The target was a DUF3263 domain-containing protein from Rhodococcus, of which the sequence used may represent a single domain. Its binding site combined helical residues near the N-terminus with a stretch of helix and loop further along the chain. The binder was an antibody Fv, with each chain numbered sequentially. All structures and binding outcomes described here were computed, and none was measured.

Target sequence: MNATELSILEMEKRYYQYASSKEEAIRNELSLSPIRYYQKLASIIDNPEVIAAEPVLTGRLRRIRDRASERRCHRPRSA

Starting design: VH: DVQLKQSGPGLVQPSQSLSITCTVSGFSLSSRVIHWVRQSPGKGLEWLGVIALMGTTYYNAAFISRLTISKDNSKSQVFFKMNSLQANDTGIYYCGRSYEPPIMAYWGQGTSVTVSS VL: DIQMTQTTSSLSASLGDRVTISCRASQDVKNELNWYQQKPDGTVKLLIYYASELFSGVPSRFSGSGSGTDYSLTISNLEQEDIATYFCQQADSSPETFGGGTKLEIK

A model of the two together, with the target as the first chain:
């Protein structure tokens, strides 16, 4: 597990009341754009080494991704 | 304004332990990753390990049996301890602050370590 | 571990020259490639990250290029302050390994 994976997983364990607060923390603490952060996260949660180390967290994140993907296939863009 | 200042002994006897303190300013340790790297005549630059935002550590497998990294966020200090030093551990040891997590954007001044044979 | 190779260990050039320093990885590092400058006094600075991104405050005469396993650092309009050793580092897989360095001297 590399430093990027470690840091993103640590940030996913934090609670943020607002999405904008999380995005600000991503920019300020990791120096990543939110787009780049979530691109990396999508790859991380499918990595077998990461799944083995964090089965509950990756399970939750994979379910969230799968629900979002299903919604895009069957619904217009949300307002 | 970002600074990493290192302390620690320069001369160490074989089989003894090395301790280095990296004191940081201009940022919070709760918001930045800290890496440790060394430079030796025989092996050049080697990545030793990392301590992340919440204190999770990851070590180079070659050093994991004798290396401990820890930190105290309230004191702005990162602690490096390596046990059982030998002559080939002679080199310059650096702490560094990340920009993106894998990138050492700001380096400490280095701690020169000589292990007498 | 990913091996990083800088074939040229030493390079001499004249002021104003354009120089290119090469770095090769033993496997694809997906542009997770950094370049560092180490001055003779031991001071180390980040120059380039993610293969081609110029770090803040670094002069625009520095540029990075490459992909896959082959990467390069280019210094245009060489200046006296560029006397240093240049290291590449892959950041794709732990341990984040470094190249052996290329020492740049001014003729």
């Amino acid at each position: 597990m590399n430093a990027t994976e470690l840091s993103i997983l640590e940030m996913e364990k934090r609670y943020y009341q607002y999405a904008s607060s999380k995005e600000e923390a991503i920019r300020n603490e990791l120096s990543l754009s939110p787009i780049r952060y979530y691109q990396k996260l999508a790859s991380i949660i499918d990595n077998p080494e990461v799944i083995a180390a964090e089965p509950v967290l990756t399970g939750r994140l994979r379910r969230i991704r799968d629900r979002a993907s299903e919604r895009r296939c069957h619904r217009p863009r949300s307002a | 304004d970002v600074q990493l200042k290192q302390s620690g002994p320069g001369l160490v006897q074989p089989s003894q332990s090395l301790s280095i303190t990296c004191t940081v300013s201009g940022f919070s340790l709760s918001s930045r990753v800290i890496h440790w790297v060394r430079q030796s005549p025989g092996k050049g630059l080697e990545w030793l390990g990392v301590i992340a935002l919440m204190g999770t550590t990851y070590y180079n497998a070659a050093f994991i049996s004798r290396l401990t990294i820890s930190k105290d966020n309230s004191k702005s200090q990162v602690f490096f301890k390596m046990n059982s030093l030998q002559a080939n551990d002679t080199g310059i040891y650096y702490c560094g602050r990340s920009y993106e997590p894998p990138i050492m954007a700001y380096w400490g001044q280095g701690t020169s370590v000589t292990v007498s044979s | 571990d990913i091996q990083m190779t800088q074939t040229t260990s030493s390079l001499s050039a004249s002021l104003g020259d354009r120089v290119t320093i090469s770095c090769r990885a033993s496997q694809d590092v997906k542009n997770e490639l950094n370049w560092y400058q180490q001055k003779p006094d031991g001071t180390v600075k980040l120059l380039i990250y993610y293969a081609s991104e110029l770090f803040s405050g670094v002069p625009s005469r520095f540029s990075g290029s490459g992909s896959g396993t082959d990467y390069s650092l280019t210094i245009s309009n060489l200046e006296q302050e560029d006397i240093a050793t240049y290291f590449c580092q892959q950041a794709d897989s732990s341990p984040e390994t470094f190249g052996g360095g290329t020492k740049l001297e001014i003729k």

In the starting model, heavy-chain CDR-H1 lay against target Arg14, Asn28 and Glu29, and CDR-H2 against Met1, Leu6 and Glu10. CDR-H3 reached from target Ala3, Thr4 and Ser7 across to Leu30, Ser31, Leu32 and Arg36. The light chain met target Asn2, Arg36 and Lys40. The starting design served as the current lead until a variant outranked it.

Step 1 combined heavy-chain p.Ser31Lys, p.Arg32Lys and p.Met54Tyr, and ranked worse than the current lead. In CDR-H1, Ser31 and Arg32 had rested on target Glu29, with Arg32 also hydrogen-bonding to the backbone of Asn28 and Glu29. Met54 in CDR-H2 had covered target Glu10 and bonded to it through its backbone. The variant could not be placed reliably, so the loss could not be traced to one substitution.

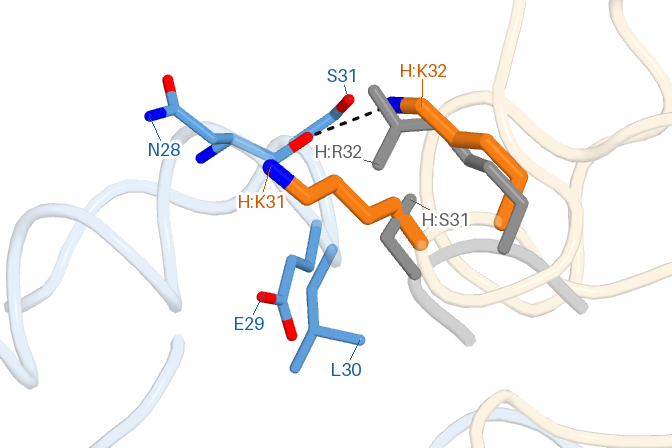
Heavy-chain p.Arg32Lys and p.Ser31Lys are shown beside target Asn28, Glu29, Leu30 and Ser31, with old side chains in gray, new ones in orange and target residues in blue. These views use one predicted model apiece and draw its polar contacts as dashes; the description keeps to bonds found in a majority of the models.

Step 2 introduced heavy-chain p.Glu100Gln, and computed binding went up. The CDR-H3 glutamate had formed a salt bridge with target Arg36. Glutamine gave this up, stayed against target Ser31 and Leu32, and added a hydrogen bond to the Ser31 backbone. Its amide can donate a hydrogen bond where a carboxylate cannot, which may explain the gain. Light-chain Tyr50 also gained a bond to target Arg36, and heavy-chain Leu53 settled against target Glu29. This variant became the current lead.

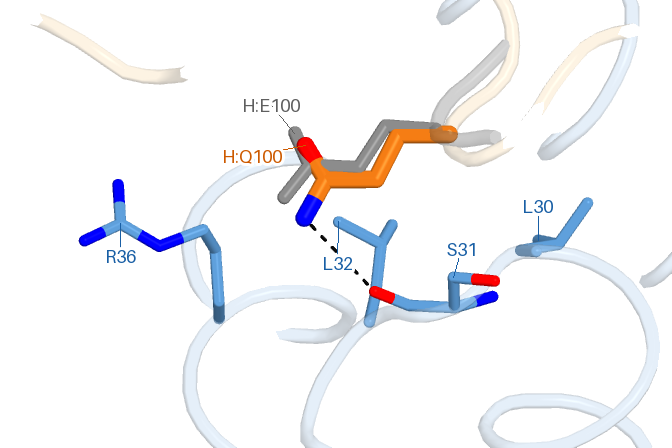
Heavy-chain p.Glu100Gln is shown with target Leu30, Ser31, Leu32 and Arg36.

In step 3, heavy-chain p.Pro102Ser was predicted to be tolerated, with essentially no change in rank. The CDR-H3 proline had only grazed target Ala3 and Thr4, whereas serine, with its hydroxyl and free backbone NH, hydrogen-bonded to Thr4. Heavy-chain Val50 gained contact with target Ala3, and the backbones of heavy-chain Gly55 and light-chain Ala91 bonded to target Glu10 and Asn2, respectively. The added contacts brought no clear advantage, and the substitution was not retained.

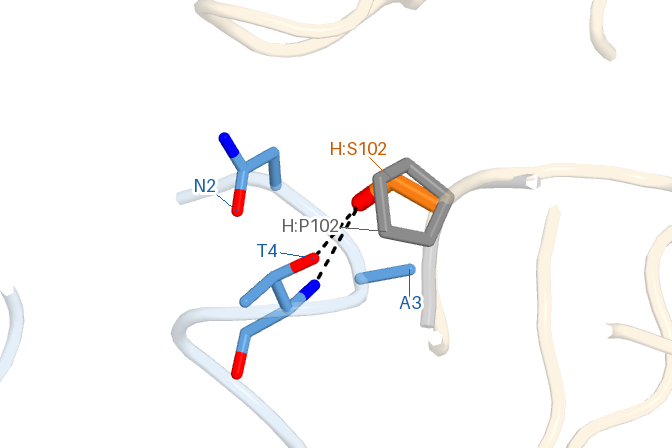
Heavy-chain p.Pro102Ser is shown with target Asn2, Ala3 and Thr4.

Step 4 paired heavy-chain p.Ala52Leu with p.Tyr58Ser and scored above the current lead. Within CDR-H2, Ala52 had touched only target Leu6, while leucine extended along the helix to Ser7 and Glu10. Serine at position 58 lost the tyrosine's packing and hydrogen bond with target Met1, and heavy-chain Ser31 eased away from target Glu29. Fuller nonpolar coverage of the helix plausibly outweighed these losses, although neither substitution was tested alone. Both were carried forward.

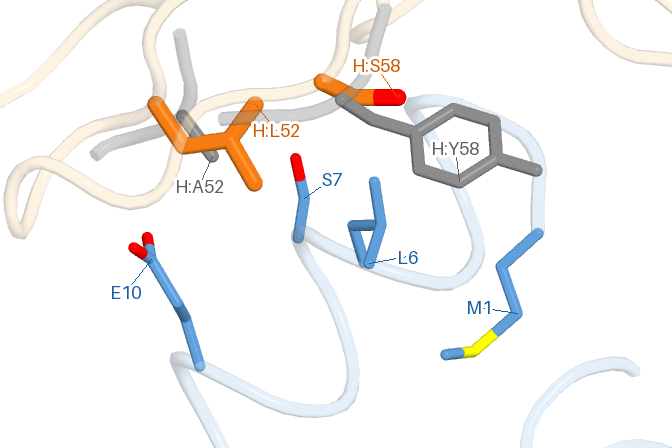
Heavy-chain p.Ala52Leu and p.Tyr58Ser are shown with target Met1, Leu6, Ser7 and Glu10.

Step 5 applied heavy-chain p.Ser31Arg, p.Leu53Tyr and p.Tyr99Leu, and ranked far worse. Arg31 came to lie on target Glu29, but neighbouring heavy-chain Arg32 stopped packing there. Tyr53 in CDR-H2 also left that glutamate for target Ser7, Glu10 and Leu30. In CDR-H3, Leu99 kept the backbone hydrogen bond to target Ser31 but lost the packing the aromatic ring had supplied. The new contacts apparently did not compensate for those displaced.

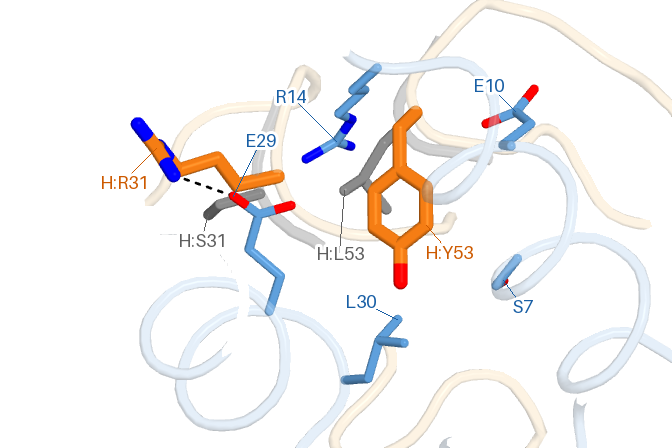
Heavy-chain p.Leu53Tyr and p.Ser31Arg are shown with target Ser7, Glu10, Arg14, Glu29 and Leu30.

With heavy-chain p.Arg32Tyr and p.Met54Lys in step 6, the design was much less likely to bind, by the model. No dependable complex emerged. Tyrosine may have been unable to reproduce the bonds from the flexible Arg32 to the target backbone at Asn28 and Glu29. Lysine replaced the methionine lying on target Glu10, and its charge might have been unwelcome near target Arg14.

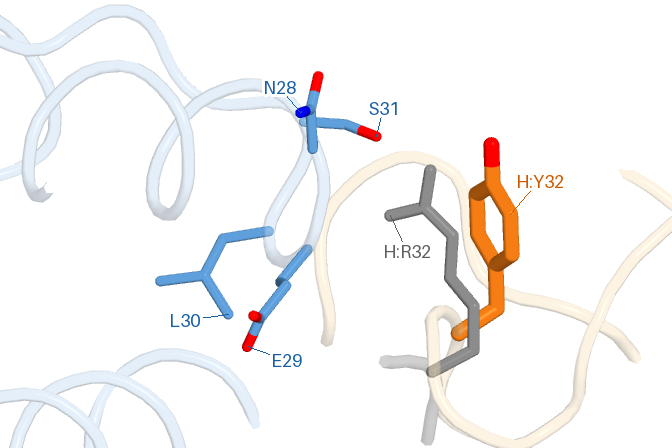
Heavy-chain p.Arg32Tyr is shown with target Asn28, Glu29, Leu30 and Ser31.

Step 7 made heavy-chain p.Gly55Leu and p.Pro101Leu, and computed binding fell sharply. Gly55 in CDR-H2 had been at the margin of target Glu10, while Pro101 in CDR-H3 had nestled among target Ala3, Thr4, Ser7 and Leu30. The variant's position on the target was uncertain. Glycine and proline both have unusual backbone preferences, so either replacement could have reshaped its loop.

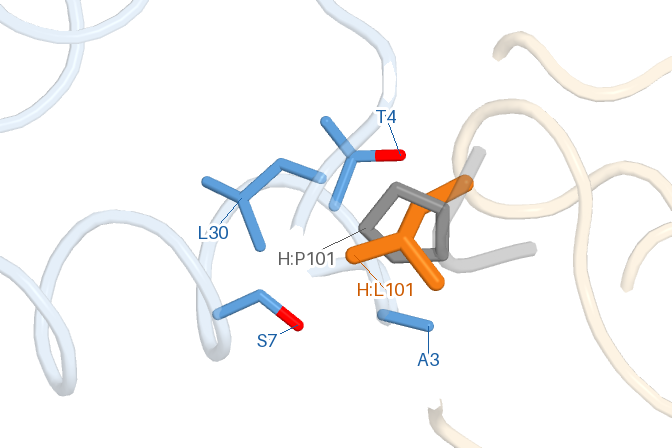
Heavy-chain p.Pro101Leu is shown with target Ala3, Thr4, Ser7 and Leu30.

In step 8, heavy-chain p.Ser31Arg, p.Leu53Glu and p.Pro101Phe together were predicted to be severely damaging. Ser31 had made little contact, but Leu53 had lain against target Glu29, where another carboxylate could be repelled. Phenylalanine may also have been too large for the hollow that held Pro101. Without a trustworthy bound model, both explanations remained conjecture.

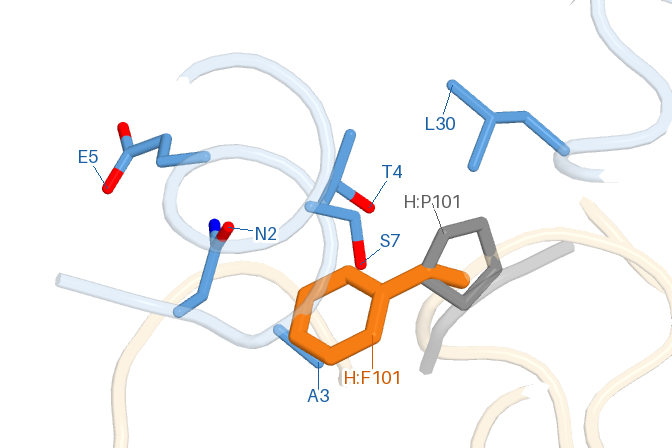
Heavy-chain p.Pro101Phe is shown with target Asn2, Ala3, Thr4, Glu5, Ser7 and Leu30, with the variant laid onto the earlier design's pose.

Step 9 comprised heavy-chain p.Ser31Gly, p.Arg32His and p.Tyr99Asn, and scored far below the current lead. It yielded no convincing binding arrangement. Histidine is shorter than arginine and may have fallen short of the target backbone at Asn28 and Glu29, while asparagine lacked the ring that had rested on target Ser31. Two neighbouring points of attachment were thus altered at once.

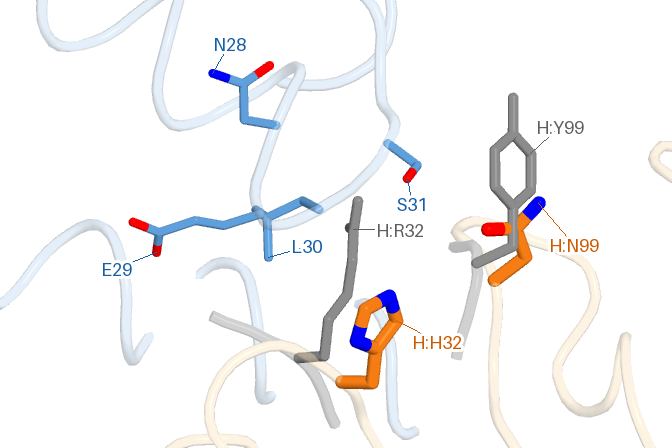
Heavy-chain p.Arg32His and p.Tyr99Asn are shown with target Asn28, Glu29, Leu30 and Ser31.

Step 10 joined heavy-chain p.Met54Arg and p.Tyr99Ser to light-chain p.Asp92Asn, and computed binding dropped steeply. The model could not settle on a complex. Heavy-chain Met54 and Tyr99 had packed against target Glu10 and Ser31, and their replacements were, respectively, cationic and much smaller. Light-chain Asp92 in CDR-L3 had bonded to target Asn2 through its backbone, which asparagine could in principle also do. The individual effects were unresolved.

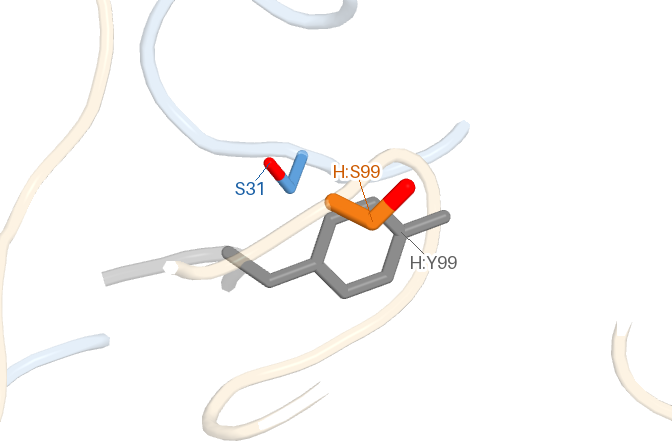
Heavy-chain p.Tyr99Ser is shown with target Ser31.

Step 11 tested heavy-chain p.Arg32Lys alone, which ranked level with the current lead. Lysine preserved the hydrogen bonds to the backbone of target Asn28 and Glu29, although it no longer packed against Glu29. A long, cationic donor therefore seemed sufficient here, suggesting that the loss in step 1 involved the accompanying substitutions. The current lead was unchanged.

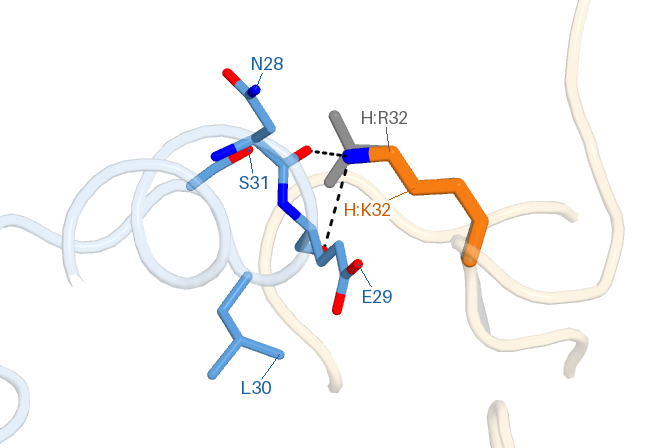
Heavy-chain p.Arg32Lys is shown with target Asn28, Glu29, Leu30 and Ser31.

Step 12 brought together heavy-chain p.Arg32Lys and p.Pro102Ser with light-chain p.Ala91Ser, and was predicted to be advantageous. Heavy-chain Lys32 kept only the bond to the target Asn28 backbone, while Ser102 bonded to the backbone of target Ala3 and to both backbone and side chain of Thr4. In CDR-L3, where alanine had scarcely reached target Asn2, light-chain Ser91 bonded to it through its backbone. Heavy-chain Val50 gained contact with target Ala3, and heavy-chain Thr56 lost its backbone bond to target Glu10.

A better fit around the target's N-terminus was a plausible cause. Both heavy-chain substitutions had been neutral singly in earlier steps, but the light-chain one was never isolated, so the gain could be credited only to the combination. All three entered the current lead.

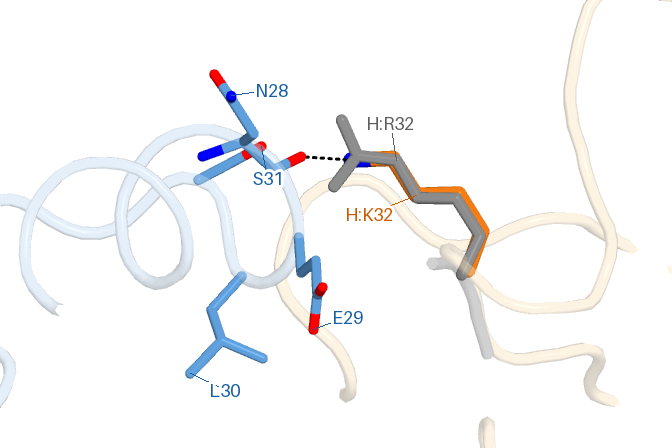
Heavy-chain p.Arg32Lys is shown with target Asn28, Glu29, Leu30 and Ser31.

In step 13, heavy-chain p.Leu52Lys ranked far worse. Lysine lay against target Leu6 and Glu10 as leucine had, but formed no salt bridge with the glutamate, and heavy-chain Met54 lost its packing there. The similar contacts did little to explain so large a drop. One possibility was the cost of burying an unpaired charge beside target Leu6.

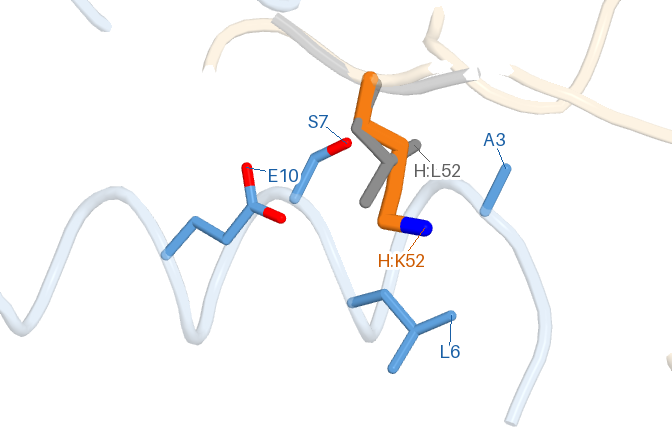
Heavy-chain p.Leu52Lys is shown with target Ala3, Leu6, Ser7 and Glu10.

Step 14 introduced heavy-chain p.Ser31Thr, p.Met54Glu and p.Met104Ile, and computed binding stayed about the same. Glu54 exchanged the methionine's packing on target Glu10 for a salt bridge with target Arg14, perhaps an even trade. Thr31 remained at the fringe of target Glu29, and neither residue at CDR-H3 position 104 engaged the target consistently. None of these was kept.

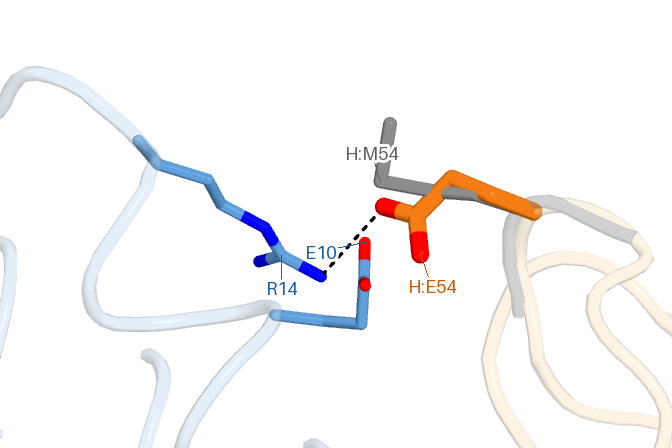
Heavy-chain p.Met54Glu is shown with target Glu10 and Arg14.

Step 15 paired heavy-chain p.Leu52His with light-chain p.Ser94His and scored below the current lead. His52 kept contact with target Leu6 and Glu10, reached Ala3 and hydrogen-bonded to Ser7. In CDR-L3, His94 added contact with target Ala3 and a backbone bond to Met1, while still touching Asn2. However, heavy-chain Val50 and Met54 lost their packing on target Ala3 and Glu10. The polar rings may have displaced more useful nonpolar contacts.

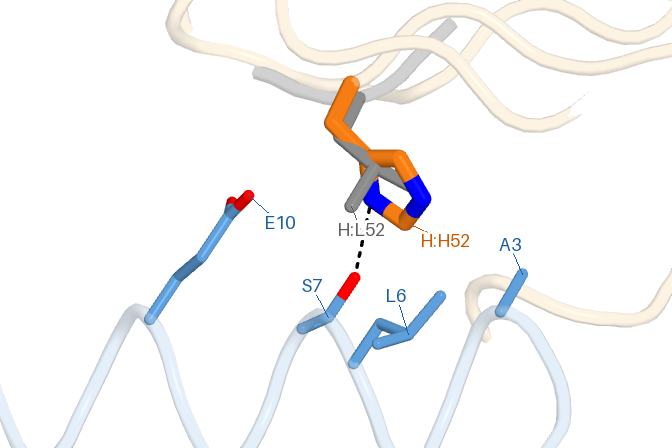
Heavy-chain p.Leu52His is shown with target Ala3, Leu6, Ser7 and Glu10.

In step 16, heavy-chain p.Ser31Thr with light-chain p.Glu96Ser was predicted to be tolerated, without clear gain or loss. Threonine, like serine, only brushed target Glu29, and CDR-L3 position 96 had no persistent target contact before or after. The result was consistent with both positions being peripheral, and the current lead stood.

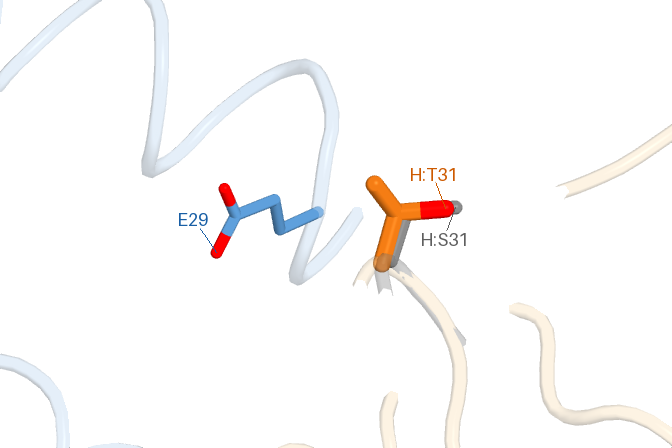
Heavy-chain p.Ser31Thr is shown with target Glu29.

Step 17 combined heavy-chain p.Tyr99Leu and p.Pro101Ala, leaving the design far less likely to bind, by the model. Leu99 lost the tyrosine's hold on target Ser31. Ala101 still touched target Ala3 and Thr4 but no longer reached Ser7 or Leu30. A backbone bond to target Thr4 also passed from heavy-chain Ser102 to Gln100. Together these changes suggested that CDR-H3 had shifted and spanned the site less well.

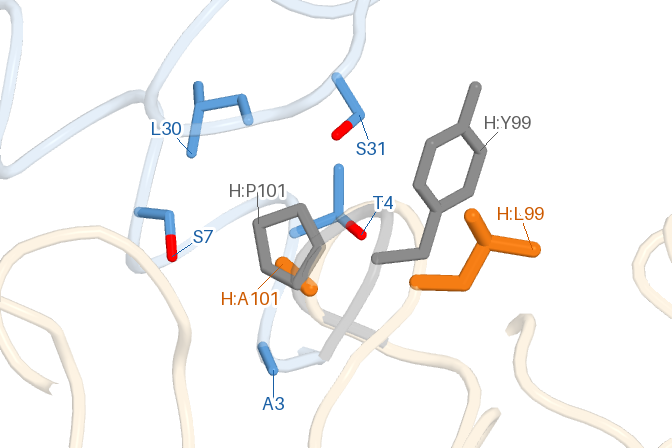
Heavy-chain p.Pro101Ala and p.Tyr99Leu are shown with target Ala3, Thr4, Ser7, Leu30 and Ser31.

The best design overall was that of step 12, carrying heavy-chain p.Arg32Lys, p.Ala52Leu, p.Tyr58Ser, p.Glu100Gln and p.Pro102Ser, and light-chain p.Ala91Ser. It ranked far better than the starting design, and its interface was predicted with moderate confidence.

Final design: VH: DVQLKQSGPGLVQPSQSLSITCTVSGFSLSSKVIHWVRQSPGKGLEWLGVILLMGTTSYNAAFISRLTISKDNSKSQVFFKMNSLQANDTGIYYCGRSYQPSIMAYWGQGTSVTVSS VL: DIQMTQTTSSLSASLGDRVTISCRASQDVKNELNWYQQKPDGTVKLLIYYASELFSGVPSRFSGSGSGTDYSLTISNLEQEDIATYFCQQSDSSPETFGGGTKLEIK

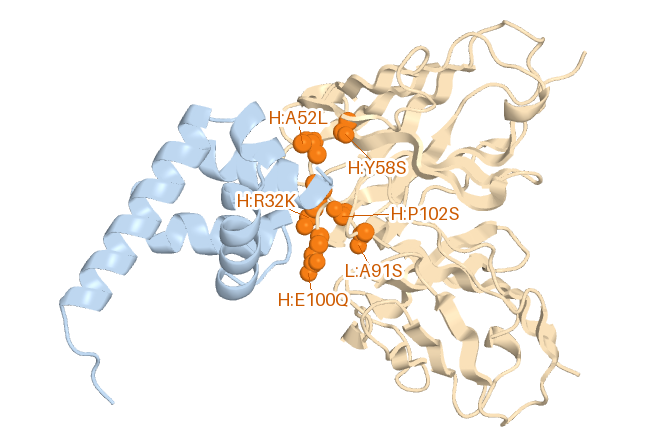
The whole final complex is shown with the target in pale blue, the binder in pale orange and the side chains that differ from the start as orange spheres.

Overall, the predictions favored a CDR-H3 that bridged the two parts of the site. This meant a compact proline at heavy-chain position 101 between target Ala3, Thr4, Ser7 and Leu30, an aromatic ring at 99 against target Ser31, and a neutral amide at 100 bonding to the Ser31 backbone. Along the target helix bearing Leu6 and Glu10, they favored leucine at heavy-chain position 52, with methionine or glutamate acceptable at 54. Arginine or lysine at heavy-chain position 32 suited the backbone near target Asn28. Serines at heavy-chain 102 and light-chain 91 suited target Asn2 to Thr4 as part of a combination. Light-chain Glu32, salt-bridged to target Arg36 and Lys40, and Tyr50, against Arg36, completed the interface but were never varied.

The clearest thing to avoid was lysine at heavy-chain position 52. The predictions also disfavored every variant that replaced heavy-chain Leu53, Tyr99 or Pro101, or that placed a ring at 32 or 52 or a cationic or aromatic residue at 54, although each of these came with other substitutions. Additional contacts alone did not reliably raise computed binding, particularly when existing packing was lost in exchange.